# Nanobody designs against a DUF86 domain-containing protein

The target is a DUF86 domain-containing protein from Bacteroidota, and the binder is a nanobody.

Target, numbered sequentially: MADDIKKFLQDILTCVVSIDIHLQNKRDYNLYTSNITIQRTVERELEIIGEAMNRVLLLKPDIEISFARIIVDLRNKVIHAYDAVNNDSIWKIIIKDIPILKAEVEALLKK

Starting nanobody, numbered the same way: DVQLVESGGGLVQPGGSLRLSCAASESISSWLVLAWYRQGPGEQRELVAVILINGKTLYADSVKGRFTISRDNAKNMVYLLMSNLRPEDTAVYYCNRHNEEPWGQGTQVTVSS

The complexes were generated by a model and the binding effects predicted by scoring their interfaces, so nothing below was measured.

## Asparagine in place of Leu32, glutamine in place of Tyr59

The affinity of this double replacement, in CDR1 and CDR2, probably stayed level with the starting design, which remained the incumbent. Leu32 had packed against the target's Glu106, Leu109 and Lys110. Asn32 gave up that packing and formed a hydrogen bond to the target's Gln10 instead, a polar contact that may have offset the loss. Residue 59 made only slight contact with the target's Ile21, as tyrosine and as glutamine alike.

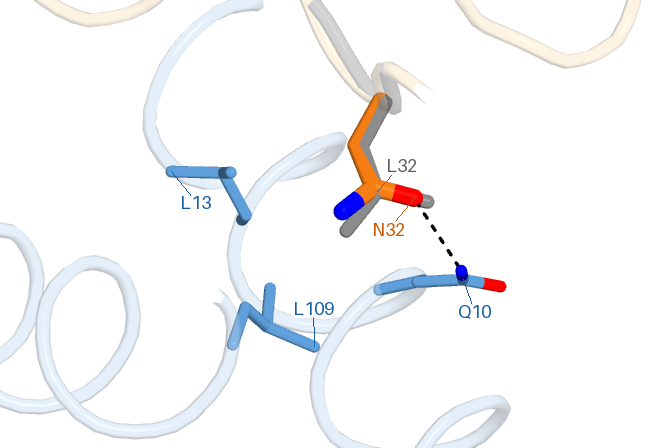
Asparagine (orange) in place of Leu32 (gray), with the old binder laid onto the new pose and target residues Gln10, Leu13 and Leu109 in blue. Dashes in these pictures mark polar contacts in a single prediction; the discussion ignores those that don't recur across predictions.

## Phenylalanine in place of Leu52, leucine in place of Asn54

With both CDR2 replacements applied, binding was expected to go down, and the incumbent stayed. Leu52 had packed on the target's Thr14, while Asn54 only grazed Gln10. The model gave no trustworthy placement for the new pair, so their contacts could not be read. Leu54 put a greasy side chain near a polar glutamine, which may have been a poor match, but the two changes came together and the loss cannot be assigned to either.

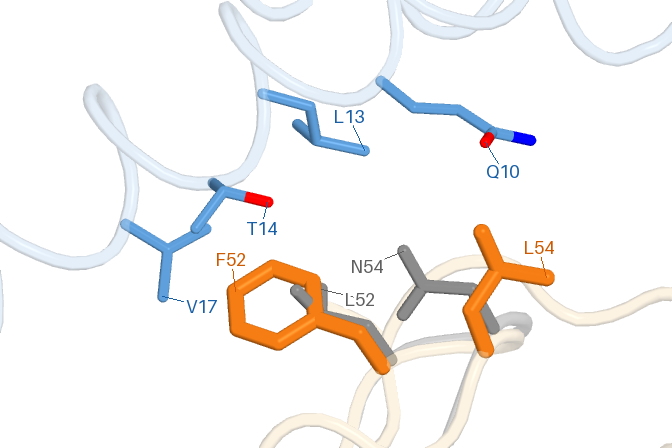
Phenylalanine in place of Leu52 and leucine in place of Asn54, with target residues Gln10, Leu13, Thr14 and Val17.

## Tyrosine in place of Asn54

For this single CDR2 replacement, predicted affinity relative to the incumbent fell, and the design was set aside. Asn54 had been a marginal residue, just reaching the target's Gln10. Tyrosine is much larger and can both stack and hydrogen bond, but its position was not predicted with confidence. The contacts therefore do not explain the drop.

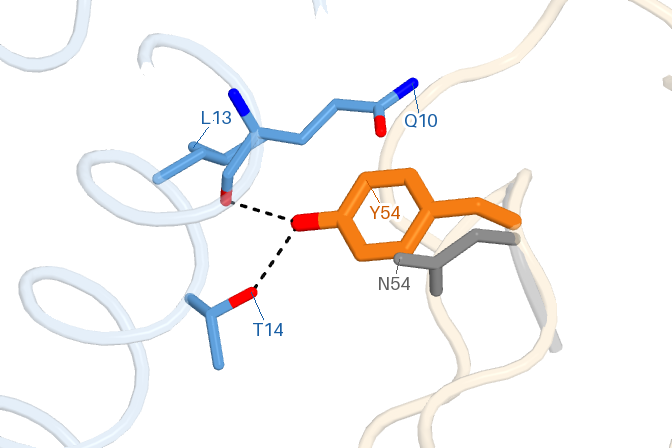
Tyrosine in place of Asn54, with target residues Gln10, Leu13 and Thr14.

## Phenylalanine in place of Tyr59, glutamine in place of Arg97

This design's affinity probably sank below that of the incumbent, which was kept. Tyr59, in CDR2, had touched the target's Ile21 only lightly. Arg97, in CDR3, had sat close to the target's Lys110, positive charge near positive charge. Neutral glutamine should have relieved that repulsion, yet the prediction was still worse. The new interface was too uncertain to show why, and the two replacements were not separated.

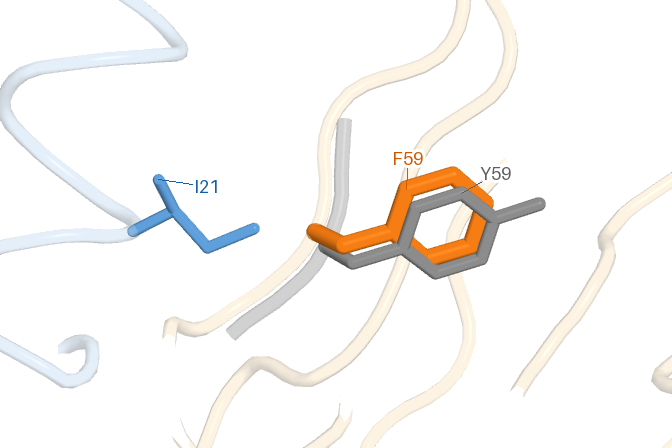
Phenylalanine in place of Tyr59, with target residue Ile21.

## Isoleucine in place of Leu58

With this CDR2 replacement, binding was predicted to go down by a large margin, so the incumbent was unchanged. Leu58 had packed on the target's Val17 and Ile21, a greasy patch. Isoleucine is equally greasy and has the same number of atoms, but it branches closer to the backbone. The likeliest reason is therefore shape rather than polarity, though no reliable pose was available to confirm it.

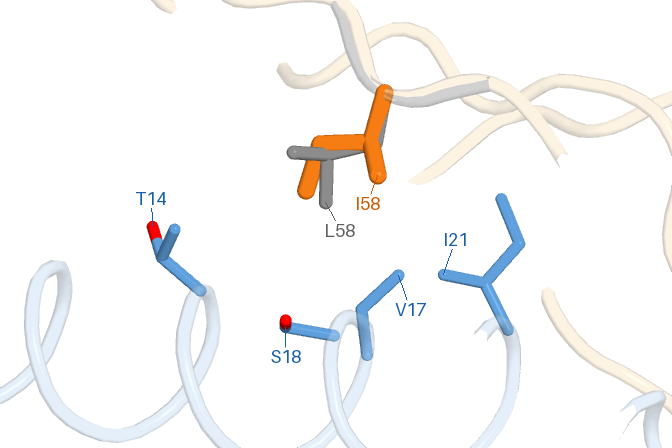
Isoleucine in place of Leu58, laid onto the earlier design's pose, with target residues Thr14, Val17, Ser18 and Ile21.

## Threonine in place of Leu52

For the threonine variant in CDR2, affinity for the target was predicted to fall far below the incumbent's, and the replacement was dropped. Leu52 had packed on the target's Thr14. Threonine is smaller and more polar, so it probably offered too little greasy surface here. Its own contacts could not be read with confidence.

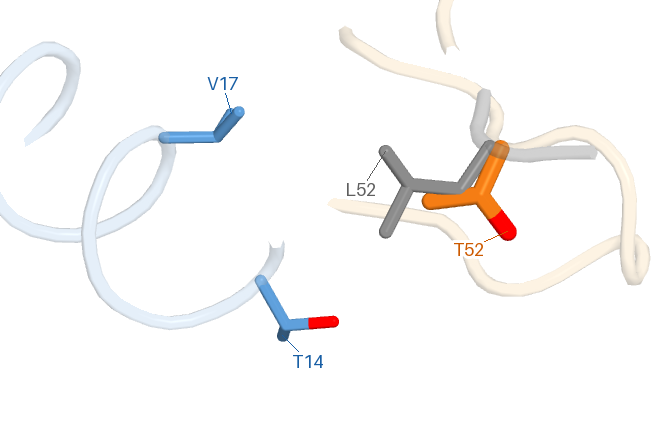
Threonine in place of Leu52, laid onto the earlier design's pose, with target residues Thr14 and Val17.

## Isoleucine in place of Asn99

The affinity of this CDR3 variant probably sank far below the incumbent's, which stayed in place. Asn99 had made only a faint contact with the target's Asn25. Isoleucine cannot hydrogen bond through its side chain, so it was probably ill suited to a polar neighbor. The size of the predicted loss is still surprising for so light a contact, and the uncertain model did not account for it.

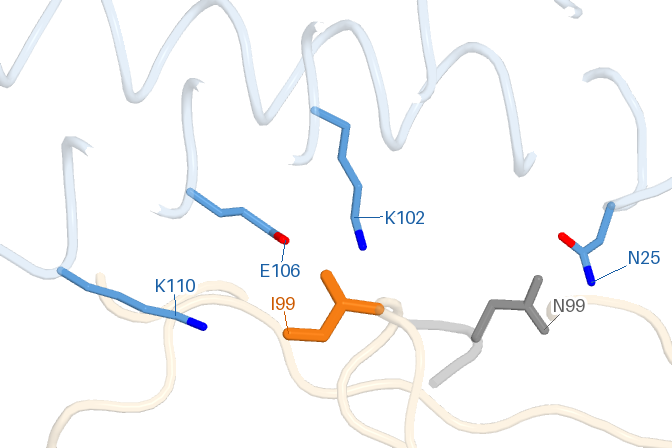
Isoleucine in place of Asn99, laid onto the earlier design's pose, with target residues Asn25, Lys102, Glu106 and Lys110.

## Tyrosine in place of Leu32, glutamine in place of Lys56

Applied together in CDR1 and CDR2, these replacements were expected to make binding go down, and neither was carried forward. Leu32 had packed on the target's Glu106, Leu109 and Lys110, and Lys56 had lain against Thr14. Tyrosine is bulkier and more polar than leucine, and glutamine lacks lysine's charge. With both changed at once and no dependable interface, the cause stayed open.

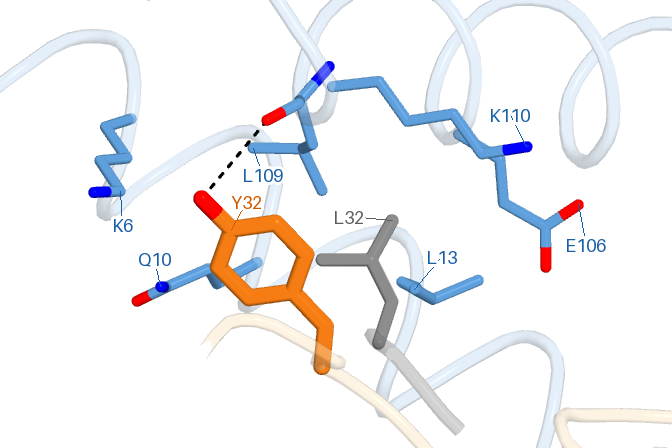
Tyrosine in place of Leu32, with target residues Lys6, Gln10, Leu13, Glu106, Leu109 and Lys110.

## Valine in place of Ile53

For this CDR2 variant, predicted affinity relative to the incumbent stayed level, and the incumbent was retained. Ile53 had only skimmed the target's Gln10, and Val53 did the same. The two side chains differ by a single carbon, so at the edge of the contact little was probably gained or lost.

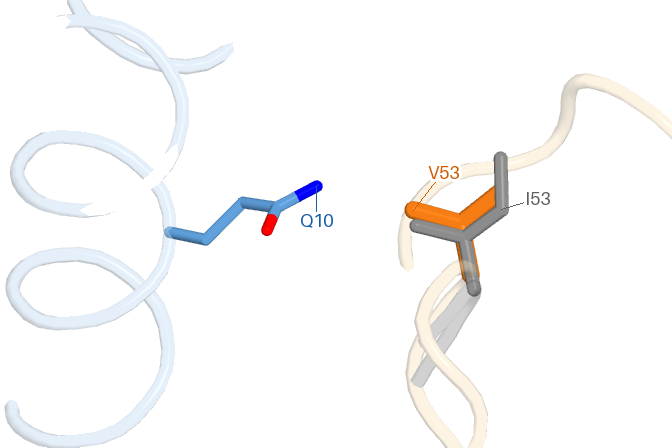
Valine in place of Ile53, with target residue Gln10.

## Asparagine in place of His98

This CDR3 variant's affinity probably sank below the incumbent's, and histidine was kept. His98 had done two jobs, packing on the target's Val17 and Lys102 while hydrogen bonding to Asp20. Asparagine can still hydrogen bond, but it is smaller and probably could not cover the same surface. The model did not place it confidently.

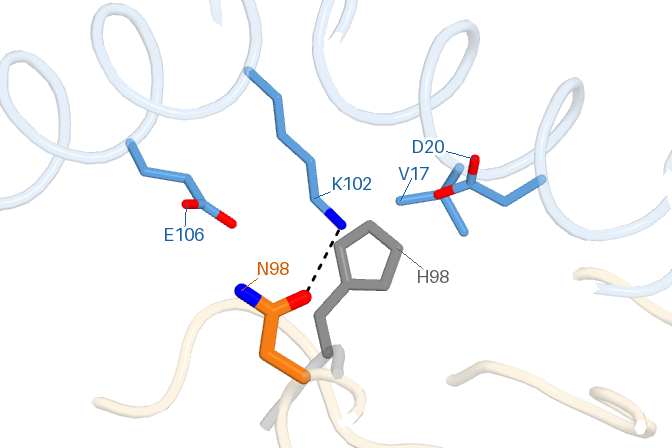
Asparagine in place of His98, with target residues Val17, Asp20, Lys102 and Glu106.

## Proline in place of Tyr59

With proline at this CDR2 position, binding was predicted to go down sharply, and the incumbent stood. Tyr59 had made just a light contact with the target's Ile21, so lost contact alone seems too small an explanation. Proline restricts the backbone, and the more likely harm was to the shape of the binder itself. That is an inference, since the new pose was unreliable.

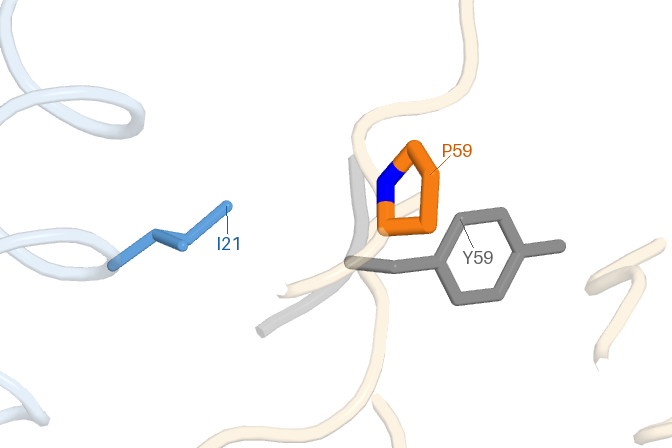
Proline in place of Tyr59, with target residue Ile21.

## Glutamate in place of Leu32

For the glutamate variant in CDR1, affinity was predicted to fall relative to the incumbent, which was retained. Leu32 had packed on the target's Glu106, Leu109 and Lys110. Glutamate brought a negative charge toward Glu106 and gave up greasy surface facing Leu109. Lys110 might have attracted it, but any such benefit evidently did not make up the difference in the prediction.

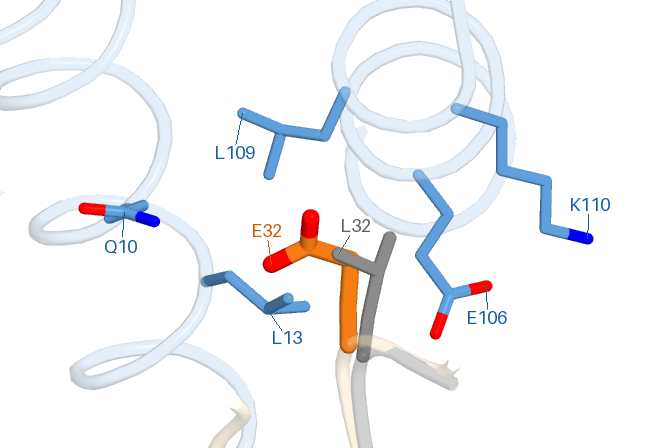
Glutamate in place of Leu32, with target residues Gln10, Leu13, Glu106, Leu109 and Lys110.

## Isoleucine in place of Val33

The affinity of this CDR1 variant probably rose above the incumbent's, and the design with Ile33 became the new incumbent. Val33 had packed on the target's Leu13, and Ile33 kept that contact. The extra carbon probably filled the space against Leu13 a little better while keeping valine's branching. In the new model, Arg97 was also no longer close to the like-charged Lys110.

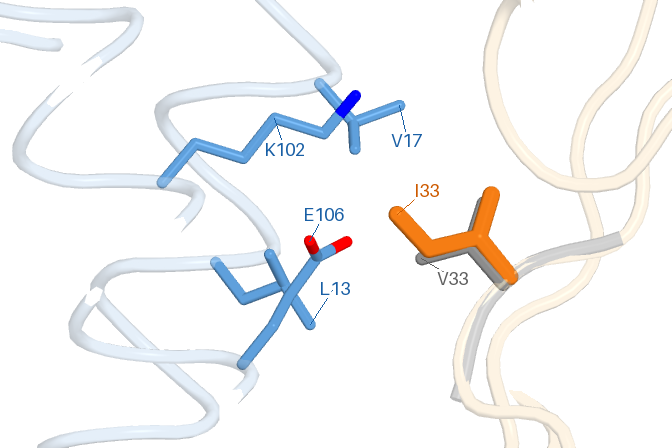
Isoleucine in place of Val33, with target residues Leu13, Val17, Lys102 and Glu106.

## Phenylalanine in place of Leu52

With this replacement made on the Ile33 design, binding was expected to go up, and Phe52 was carried forward. Leu52 had packed on the target's Thr14 alone. Phe52 lay against Leu13, Thr14 and Val17, so its larger aromatic ring probably covered more of the greasy surface. The same replacement had been predicted to do worse alongside Leu54, before Ile33 was present. Whether the partner or the background made the difference was not tested.

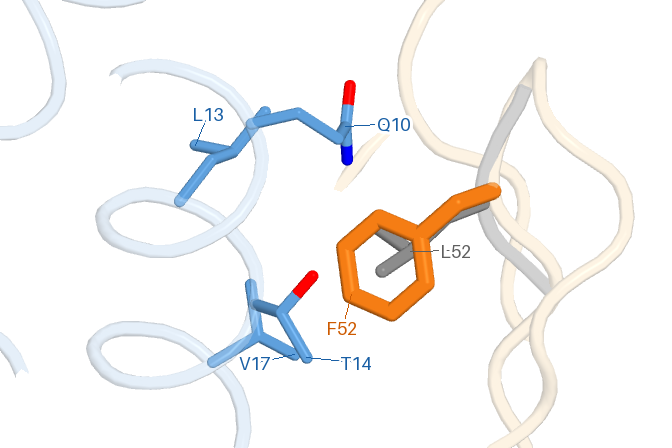
Phenylalanine in place of Leu52, with target residues Gln10, Leu13, Thr14 and Val17.

## Tyrosine in place of His98

For this CDR3 variant, predicted affinity relative to the incumbent fell, and His98 stayed. In the incumbent, His98 packed on the target's Val17 and Lys102 and hydrogen bonded to both Asp20 and Lys102. Tyr98 kept the packing and the bond to Asp20 but lost the one to Lys102. Hydrogen bonds to the target's Asn25 from the backbone of Arg45 and from Asn99 also disappeared. Fewer polar contacts probably account for the drop.

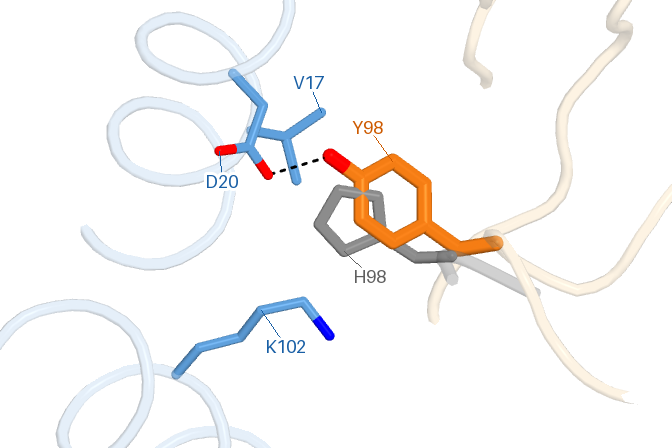
Tyrosine in place of His98, with target residues Val17, Asp20 and Lys102.

## Asparagine in place of Leu32, tyrosine in place of His98

This pair's affinity probably sank far below the incumbent's, and both original residues were kept. Leu32 now packed on the target's Leu13, Glu106, Leu109 and Lys110, whereas Asn32 made only passing contacts and no hydrogen bond to Gln10. Tyr98 again lost the bond to Lys102. Tyr98 alone had been predicted to do less damage, so losing Leu32's greasy packing probably added to the cost.

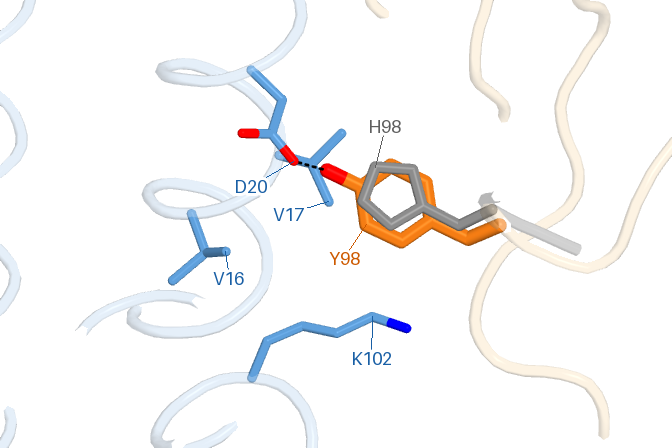
Tyrosine in place of His98, with target residues Val16, Val17, Asp20 and Lys102.

## Leucine in place of Ile33

With leucine at this CDR1 position, binding was predicted to go down by a wide margin, and Ile33 remained. Ile33 packed on the target's Leu13. Leucine matches isoleucine in size and greasiness but branches farther from the backbone, so shape is again the likelier reason. The pose was too uncertain to show what replaced the old contact.

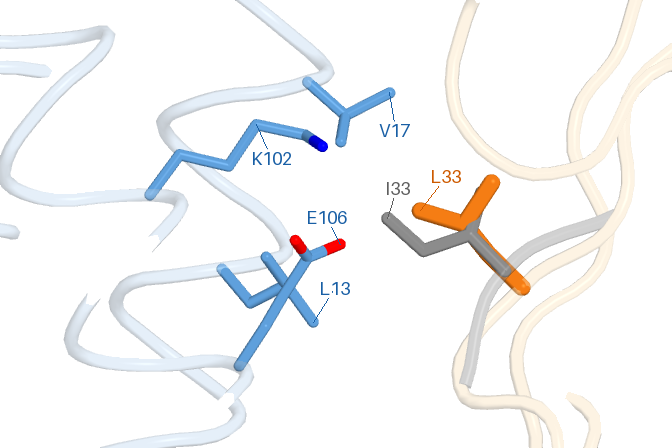
Leucine in place of Ile33, laid onto the earlier design's pose, with target residues Leu13, Val17, Lys102 and Glu106.

## Tyrosine in place of Asn54, tryptophan in place of Tyr59

For this CDR2 pair, affinity for the target was predicted to rise relative to the incumbent, and both replacements were carried forward. Asn54 had only brushed the target's Gln10. Tyr54 packed on Gln10, and its side chain hydrogen bonded to that residue's backbone and to Thr14. Trp59, like Tyr59, made just a slight contact with Ile21. The new contacts at residue 54 probably helped, but Tyr54 alone had been predicted to do worse before Ile33 and Phe52 were in place. Whether it needed them, or Trp59, remains unknown.

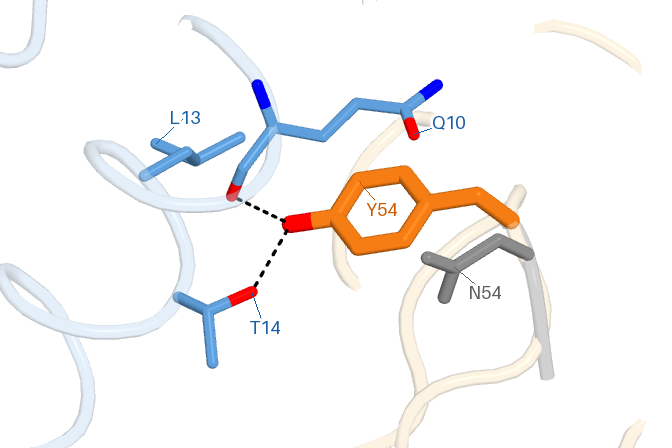
Tyrosine in place of Asn54, with target residues Gln10, Leu13 and Thr14.

## The final design

The last incumbent was the best design overall, predicted to bind far better than the start. It carried Ile33, Phe52, Tyr54 and Trp59, and its modelled interface was confident.

Final nanobody: DVQLVESGGGLVQPGGSLRLSCAASESISSWLILAWYRQGPGEQRELVAVIFIYGKTLWADSVKGRFTISRDNAKNMVYLLMSNLRPEDTAVYYCNRHNEEPWGQGTQVTVSS

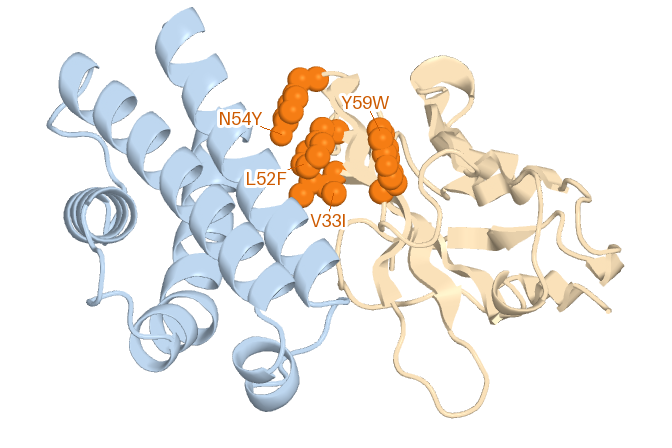
The whole final complex, with the target in pale blue, the binder in pale orange, and the side chains that differ from the start as orange spheres.

## What this target wants from a binder

The predictions favor a greasy, closely shaped center with polar contacts around it. At the center, the target's Leu13, Thr14, Val17 and Ile21 met binder residues 33, 52 and 58. Position 33 favored isoleucine over valine, and leucine was predicted to be much worse. Position 52 favored phenylalanine once Ile33 was present, while small, polar threonine did badly. Position 58 favored leucine over isoleucine. Similar greasiness was not enough at 33 or 58, so shape probably matters there.

Position 32 favored leucine, which packed beside Leu109 between the charged Glu106 and Lys110. Glutamate there was predicted to be worse. Asparagine held level once, when paired with Gln59, but did poorly with Tyr98 in the later background.

Around that center, position 98 favored histidine, which combined packing on Val17 and Lys102 with hydrogen bonds to Asp20 and Lys102. Neither asparagine nor tyrosine matched it. Position 99 favored asparagine, which hydrogen bonded to Asn25 in the final model, over greasy isoleucine. Tyrosine at 54 could reach Gln10 and Thr14, but its predicted benefit appeared only with Ile33, Phe52 and Trp59 all present.

Position 59 touched the target only lightly, yet proline there was predicted to be very costly and is best avoided. Position 53 tolerated valine. The effects of changing Lys56 and Arg97 remain unresolved, because each was altered only alongside another residue. Leu47, Val50 and the backbone of Arg45 also met the target in the final model, but no replacement tested them.